# A minibinder against a Clostridiaceae phage head-tail connector protein

## The starting design

The starting design is a 92-residue minibinder, built from strands and loops, that cradles the C-terminal tail of its target, a phage head-tail connector protein from Clostridiaceae (possibly just one domain of it). All structures and binding outcomes here come from computational prediction rather than measurement.

Target sequence: MELKELIKLELKHLNIEASDEIIELELEKAKIDICTYCNILEVPLGLKNTLVNITLGYINSKINGSDDENLKSIQEGDTTLTFNSKESTSKEVVFNNNIKVLNKFRTLSF

Starting binder sequence: SDDWVVRARTLDKDAIIIEHKGHAFILRLEKADPPTYSLTDLDGNPARLAEGVEVDPVKGALILRNYKTGKEMIFVKDKDGNVVDARIELIQ

Binder Arg48 and Ala50 run alongside the tail, making backbone hydrogen bonds with target Arg106 and Leu108, while binder Asp41 forms a salt bridge with that arginine. Target Leu108 rests against binder Ile18, His20, Phe25, Leu39 and Leu49. The last target residue, Phe110, is surrounded by binder His20, Val53, Leu64, Asn66, Thr69, Lys71, Met73 and Ile88. To one side, binder His23 touches target Thr36, Tyr37 and Asn39.

Every change below is to the binder. Each variant is made from, and compared with, the reference: the best design so far.

## Arg48→Pro/Asn66→Tyr/Ile88→Lys

Arg48 hydrogen-bonds to the backbone of target Lys104, Arg106 and Leu108. Asn66 and Ile88 touch target Phe110, with Asn66 also bonding to its backbone. According to the prediction, this variant is far worse at holding the target.

No reliable pose emerges. Proline lacks the amide hydrogen used in backbone pairing, and lysine brings charge near an aromatic ring, so either could contribute.

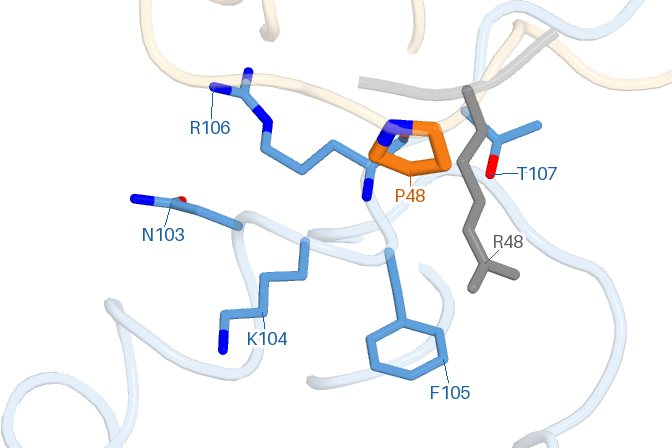
Arg48→Pro laid onto the reference pose near target Asn103 to Thr107, with the old side chain gray, the new one orange and target residues blue. Each close-up shows one of several predicted models, with close polar atoms joined by dashes; the text goes by what most predictions agree on, which may be fewer bonds.

## Ala47→Tyr/Val53→Ile

Ala47 only grazes target Arg106, and Val53 lies against target Phe110. Predicted binding strength is higher than for the reference, so both changes are carried forward.

Tyr47 hydrogen-bonds to Arg106 and packs against it and target Thr107, while Ile53 keeps the Phe110 contact. The tyrosine's added surface is a plausible cause, though it is not tested alone. The gain comes despite lost contacts from binder Ile18, His20 and Phe25 to target Leu108, Ser109 and Thr107, respectively.

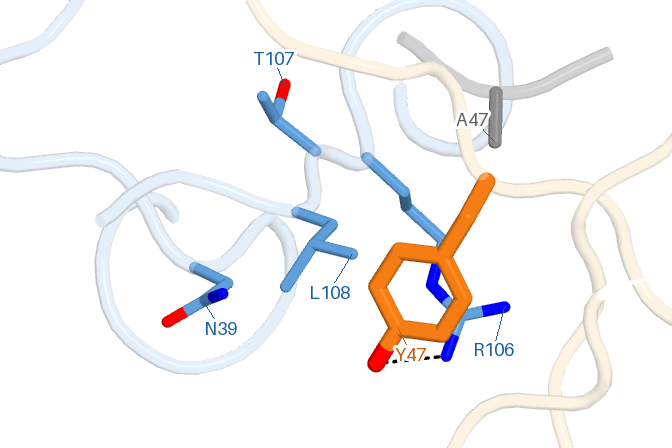
Ala47→Tyr beside target Arg106, Thr107 and Leu108.

## Leu39→Ser/Lys71→Arg

Leu39 supports target Leu108, and Lys71 flanks target Phe110. For this pair, modelled binding to the target is lower.

The complex cannot be placed with confidence. Serine probably leaves Leu108 short of nonpolar cover, although the bulkier tip of arginine may also matter.

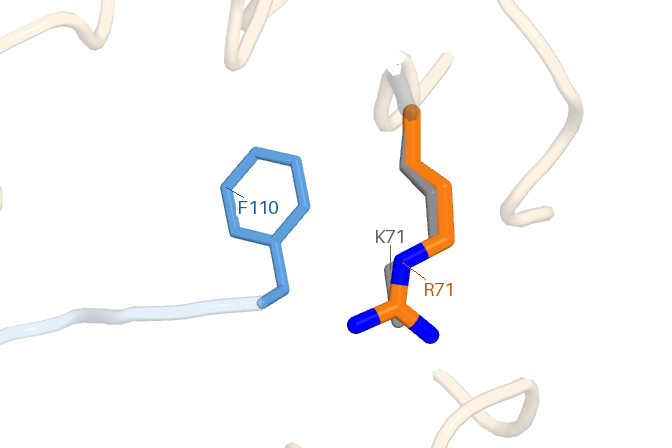
Lys71→Arg overlaid on the reference pose beside target Phe110.

## Leu64→Asp/Asn66→Lys

Both original residues line the pocket for target Phe110, and Asn66 bonds to its backbone. The prediction has this variant holding the target far less well.

Its binding position is uncertain. Charged groups are costly to bury, so adding them around a phenyl ring likely spoils the pocket.

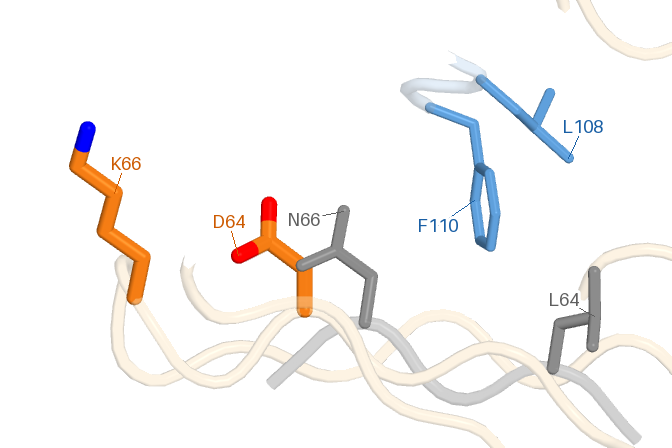
Leu64→Asp/Asn66→Lys on the reference pose, near target Leu108 and Phe110.

## Tyr47→Ala/Ala50→Gly

Tyr47 engages target Arg106 and Thr107, while Ala50 pairs with the backbone of target Leu108 and touches Ser109. Computed binding strength falls far below that of the reference.

No dependable pose is found. Alanine gives up the tyrosine's contacts, but the starting design docks with Ala47, so glycine may add to the damage by loosening the loop.

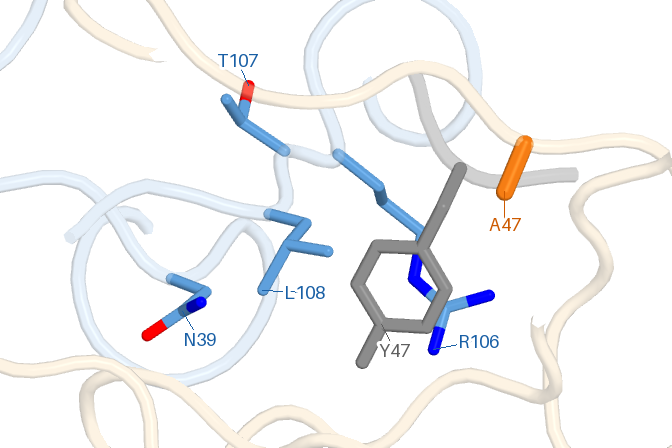
Tyr47→Ala on the reference pose, near target Arg106, Thr107 and Leu108.

## Asp41→Tyr

Asp41 makes the salt bridge with target Arg106. With tyrosine here, predicted binding is much lower.

The model settles on no clear arrangement. As the only change, the substitution accounts for the loss, presumably because a large neutral ring cannot replace a compact negative partner for arginine.

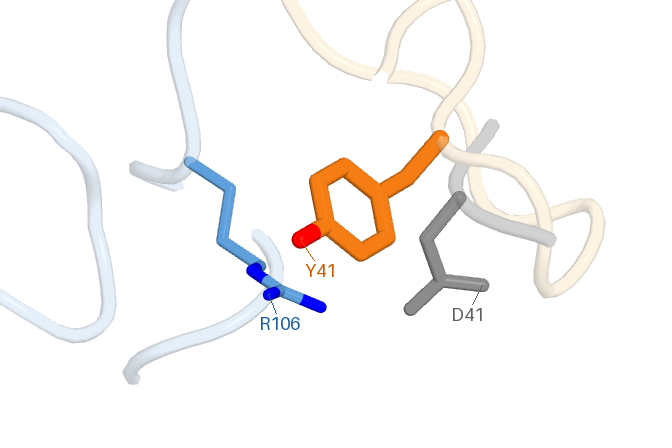
Asp41→Tyr beside target Arg106.

## Asn45→Gln/Ala50→Glu

Asn45 brushes target Arg106, and Ala50 sits against target Leu108 and Ser109. According to the prediction, these changes leave the binder far worse at holding the target.

The pose is unresolved. Glutamine is a mild substitution, so suspicion falls more on glutamate, which puts bulk and charge where the backbones meet.

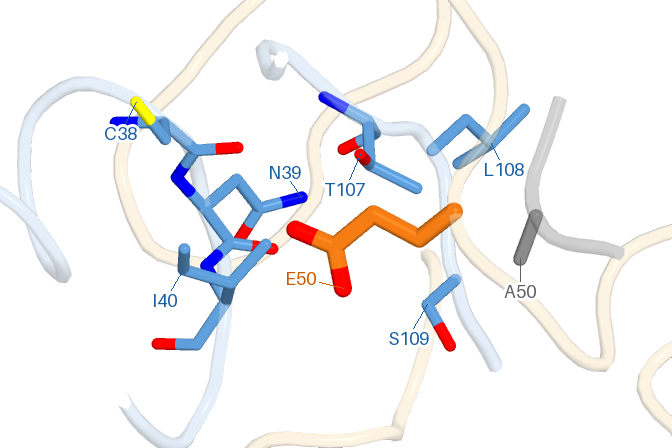
Ala50→Glu on the reference pose, near target Asn39, Thr107, Leu108 and Ser109.

## Pro46→Gln/Leu49→Thr/Ile53→Val

The backbone of Pro46 bonds to target Arg106, Leu49 packs against target Leu108, and Ile53 meets target Phe110. Binding strength for the variant seems lower in the model.

Gln46 and Thr49 make only glancing contacts, while Val53 still reaches Phe110. Binder Arg48 picks up target Phe105, but Ala50 stops packing on target Ser109. A floppier loop and thinner cover for Leu108 could each explain the decline.

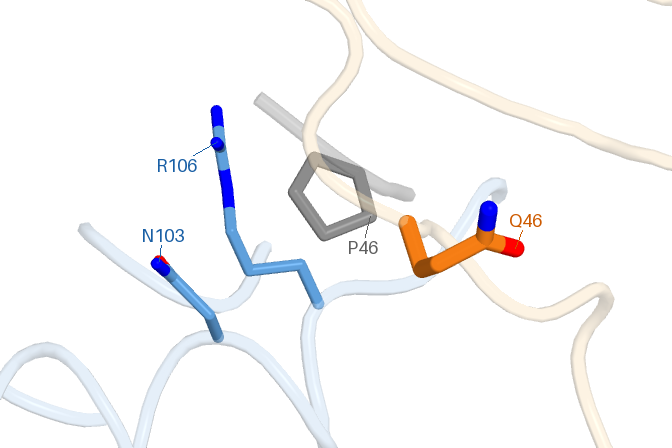
Pro46→Gln near target Asn103 and Arg106.

## Leu49→Met/Asn66→Gly

Leu49 contacts target Leu108, while Asn66 touches and hydrogen-bonds to target Phe110. For this combination, expected binding is much lower.

There is no trustworthy pose to inspect. Glycine removes a polar side chain from the tail's end, and flexible methionine may support Leu108 less firmly.

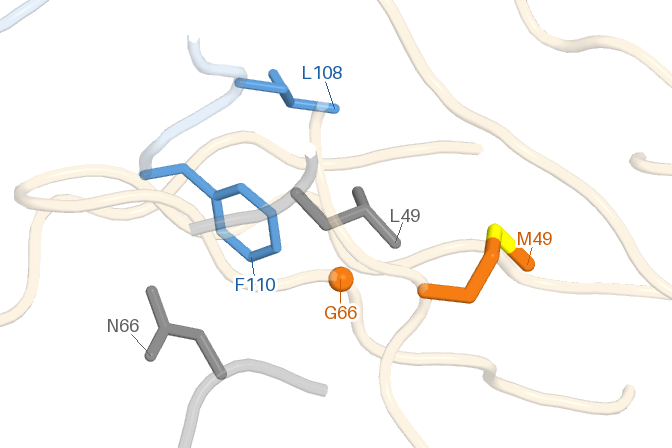
Leu49→Met/Asn66→Gly on the reference pose, with target Leu108 and Phe110.

## Tyr47→Leu/Ala50→Leu/Lys71→Arg

The original residues touch successive parts of the target's tail: Arg106 and Thr107, then Leu108 and Ser109, then Phe110. The variant is predicted to be far worse at holding the target.

Its placement is unreliable. Leu47 cannot make the tyrosine's side-chain hydrogen bond, and Leu50 may crowd the paired backbones, but the three effects cannot be separated.

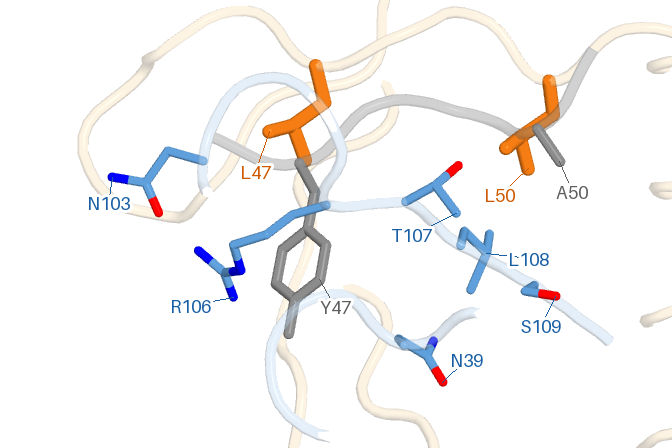
Tyr47→Leu/Ala50→Leu near target Arg106 to Ser109.

## Ala24→Thr/Leu49→Phe/Asn66→His

Ala24 has no consistent target contact, Leu49 touches target Leu108, and Asn66 bonds to target Phe110. Modelled binding strength is higher than for the reference, and the variant takes its place with all three changes.

Phe49 packs against Leu108. His66 touches Phe110 and hydrogen-bonds to target Ser109, while Thr24 stays out of the interface. Binder His23 regains its bond to the backbone of target Thr36, and Ile88 touches Phe110 again. The new rings may fit the tail more snugly, though neither can claim the gain alone.

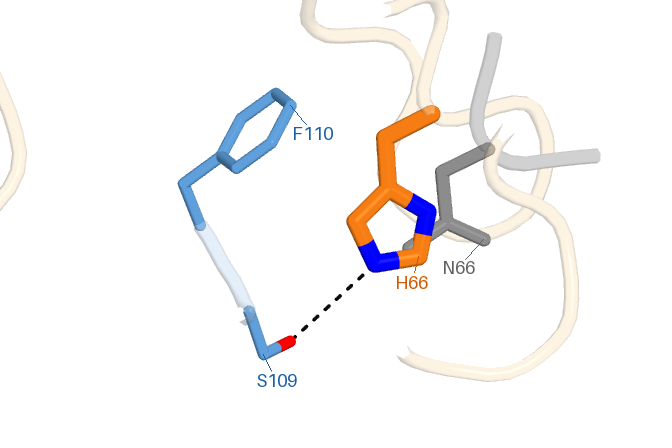
Asn66→His beside target Ser109 and Phe110.

## Leu39→Tyr/Ala50→Ser/Met73→Trp

Leu39 and Ala50 contact target Leu108, Ala50 also touches target Ser109, and Met73 borders target Phe110. For this variant, computed binding drops sharply.

No convincing complex forms in the model. Tyrosine and tryptophan may fill space that the tail needs, and the part played by serine is unknown.

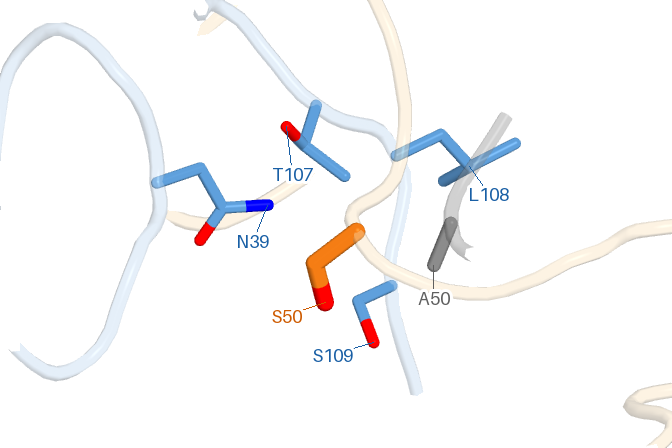
Ala50→Ser on the reference pose, near target Thr107, Leu108 and Ser109.

## Phe49→Met

Phe49 lies against target Leu108. According to the prediction, methionine makes the binder worse at holding the target.

Met49 has no lasting target contact. Binder Tyr47 and His66 now reach Leu108, but Arg48 loses its backbone pairing with that residue, and His23 lets go of target Thr36 and Asn39. The rigid ring seems to seat the tail better than a flexible chain does.

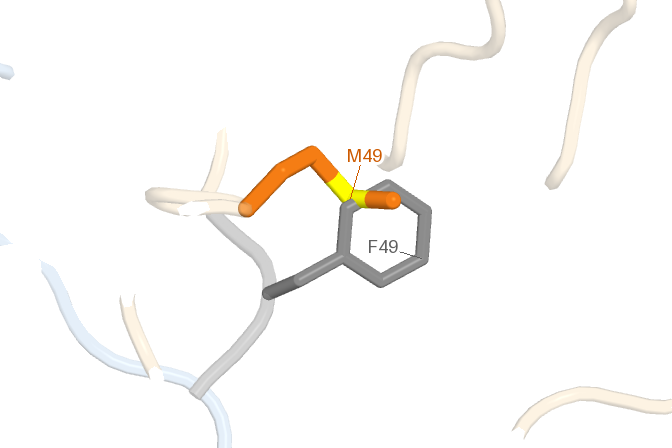
Phe49→Met with the old binder laid onto the new pose and no target residue close enough to draw.

## Leu39→Lys

Leu39 provides a nonpolar surface for target Leu108. Predicted binding strength with lysine is far below that of the reference.

The prediction yields no firm pose. This lone change suggests that charge is poorly tolerated beside Leu108, in keeping with the losses in the variants carrying polar serine or tyrosine here.

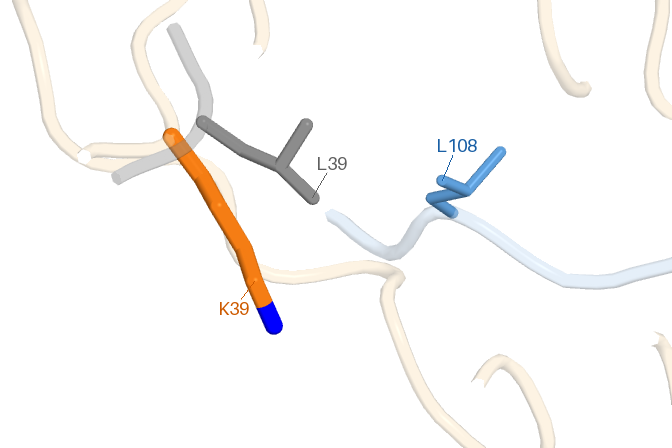
Leu39→Lys on the reference pose beside target Leu108.

## Leu39→Met/Asn45→Trp

Leu39 packs on target Leu108, and Asn45 lightly touches target Asn103 and Arg106. For these changes, modelled binding is lower.

Met39 keeps the Leu108 contact and Trp45 leans on Asn103, while binder Ile88 slips away from target Phe110. Methionine's nonpolar character may be why the pose survives, but the contacts do not show which change causes the decline.

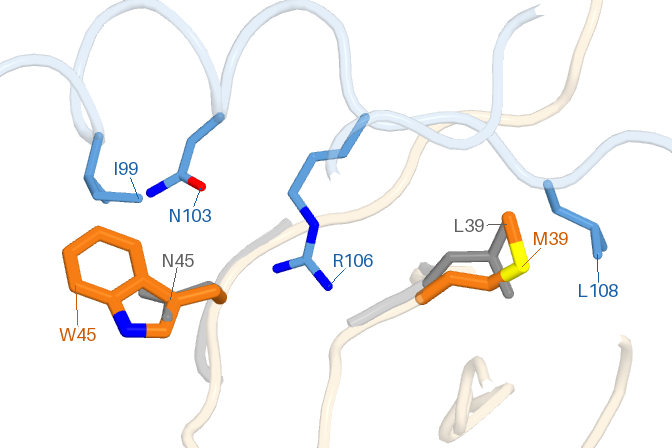
Leu39→Met/Asn45→Trp among target Ile99, Asn103, Arg106 and Leu108.

## Lys77→Leu

Lys77 sits on a binder strand and has no regular contact with the target. The prediction makes the leucine variant far better at holding the target, and it becomes the reference.

Leu77 also stays clear of the target, although binder Asn45 gains a hydrogen bond to target Asn103. The contacts do not account for so large a gain; an indirect effect on the binder's fold is one possibility.

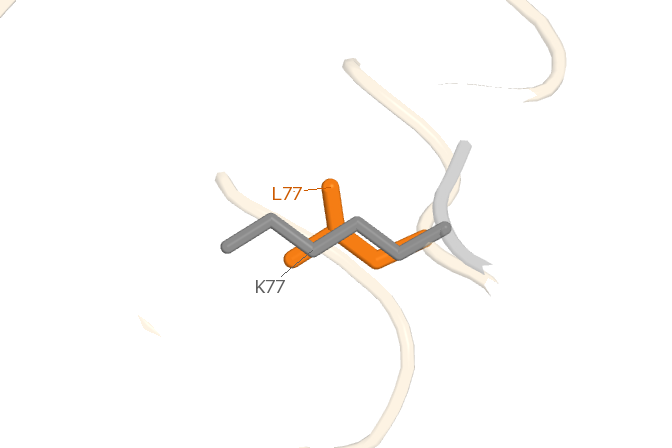
Lys77→Leu, with no target residue near enough to draw.

## Arg48→Tyr

Arg48 packs on target Lys104 and pairs with the backbone of target Arg106 and Leu108. Computed binding strength with tyrosine is much lower than for the reference.

The pose shifts, leaving Tyr48 without a stable target contact. Binder Asn45 and Pro46 lose their bonds to Arg106, and His66 loses its bond to target Ser109. Tyrosine could in principle make the same backbone bonds, so the arginine side chain probably helps position the loop.

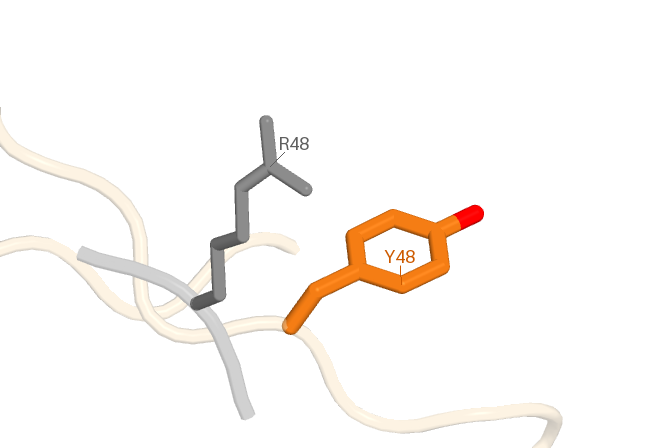
Arg48→Tyr with the old binder laid onto the new pose and no target residue within drawing range.

## The best design

The best design overall carries Ala24→Thr/Ala47→Tyr/Leu49→Phe/Val53→Ile/Asn66→His/Lys77→Leu. It is predicted to bind far better than the starting design, and its interface is modelled with confidence.

Final binder sequence: SDDWVVRARTLDKDAIIIEHKGHTFILRLEKADPPTYSLTDLDGNPYRFAEGIEVDPVKGALILRHYKTGKEMIFVLDKDGNVVDARIELIQ

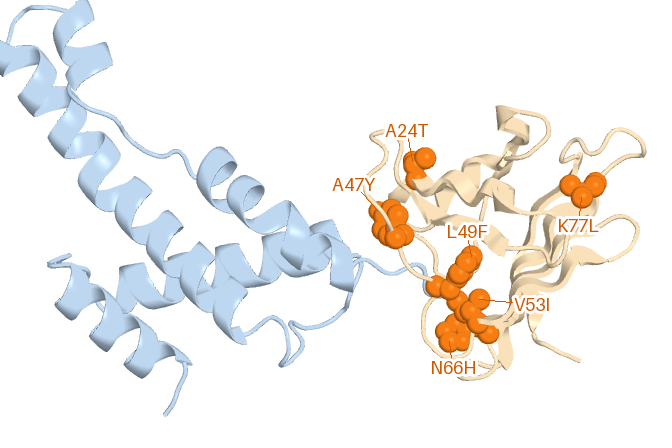
The final complex, with the target pale blue, the binder pale orange and side chains that differ from the start as orange spheres.

## What this target wants from a binder

The predictions favor a binder that grips the target's tail from Arg106 to Phe110, with side contacts at target Thr36, Asn39, Asn103 and Lys104. Binder residues 45 to 50 supply backbone hydrogen bonds and do best with Pro46, Arg48 and a small Ala50. Every variant replacing that alanine fares far worse in the model, though always alongside other changes.

Target Arg106 favors a negative partner, binder Asp41, with Tyr47 adding packing and a hydrogen bond. Target Leu108 favors nonpolar cover from binder Phe25, Leu39 and Phe49. Target Phe110 sits best among binder Ile53, Leu64 and Met73, bordered by His20, His66, Thr69 and Lys71, with His66 and Thr69 providing hydrogen bonds. Binder Leu77 is also favored, despite lying outside the interface.

The predictions argue against removing the salt bridge, putting charge at binder position 39, or replacing Arg48 with tyrosine or Phe49 with methionine. Less directly, they discourage adding charge or very large rings around target Phe110, and putting glycine or new prolines in the pairing loop.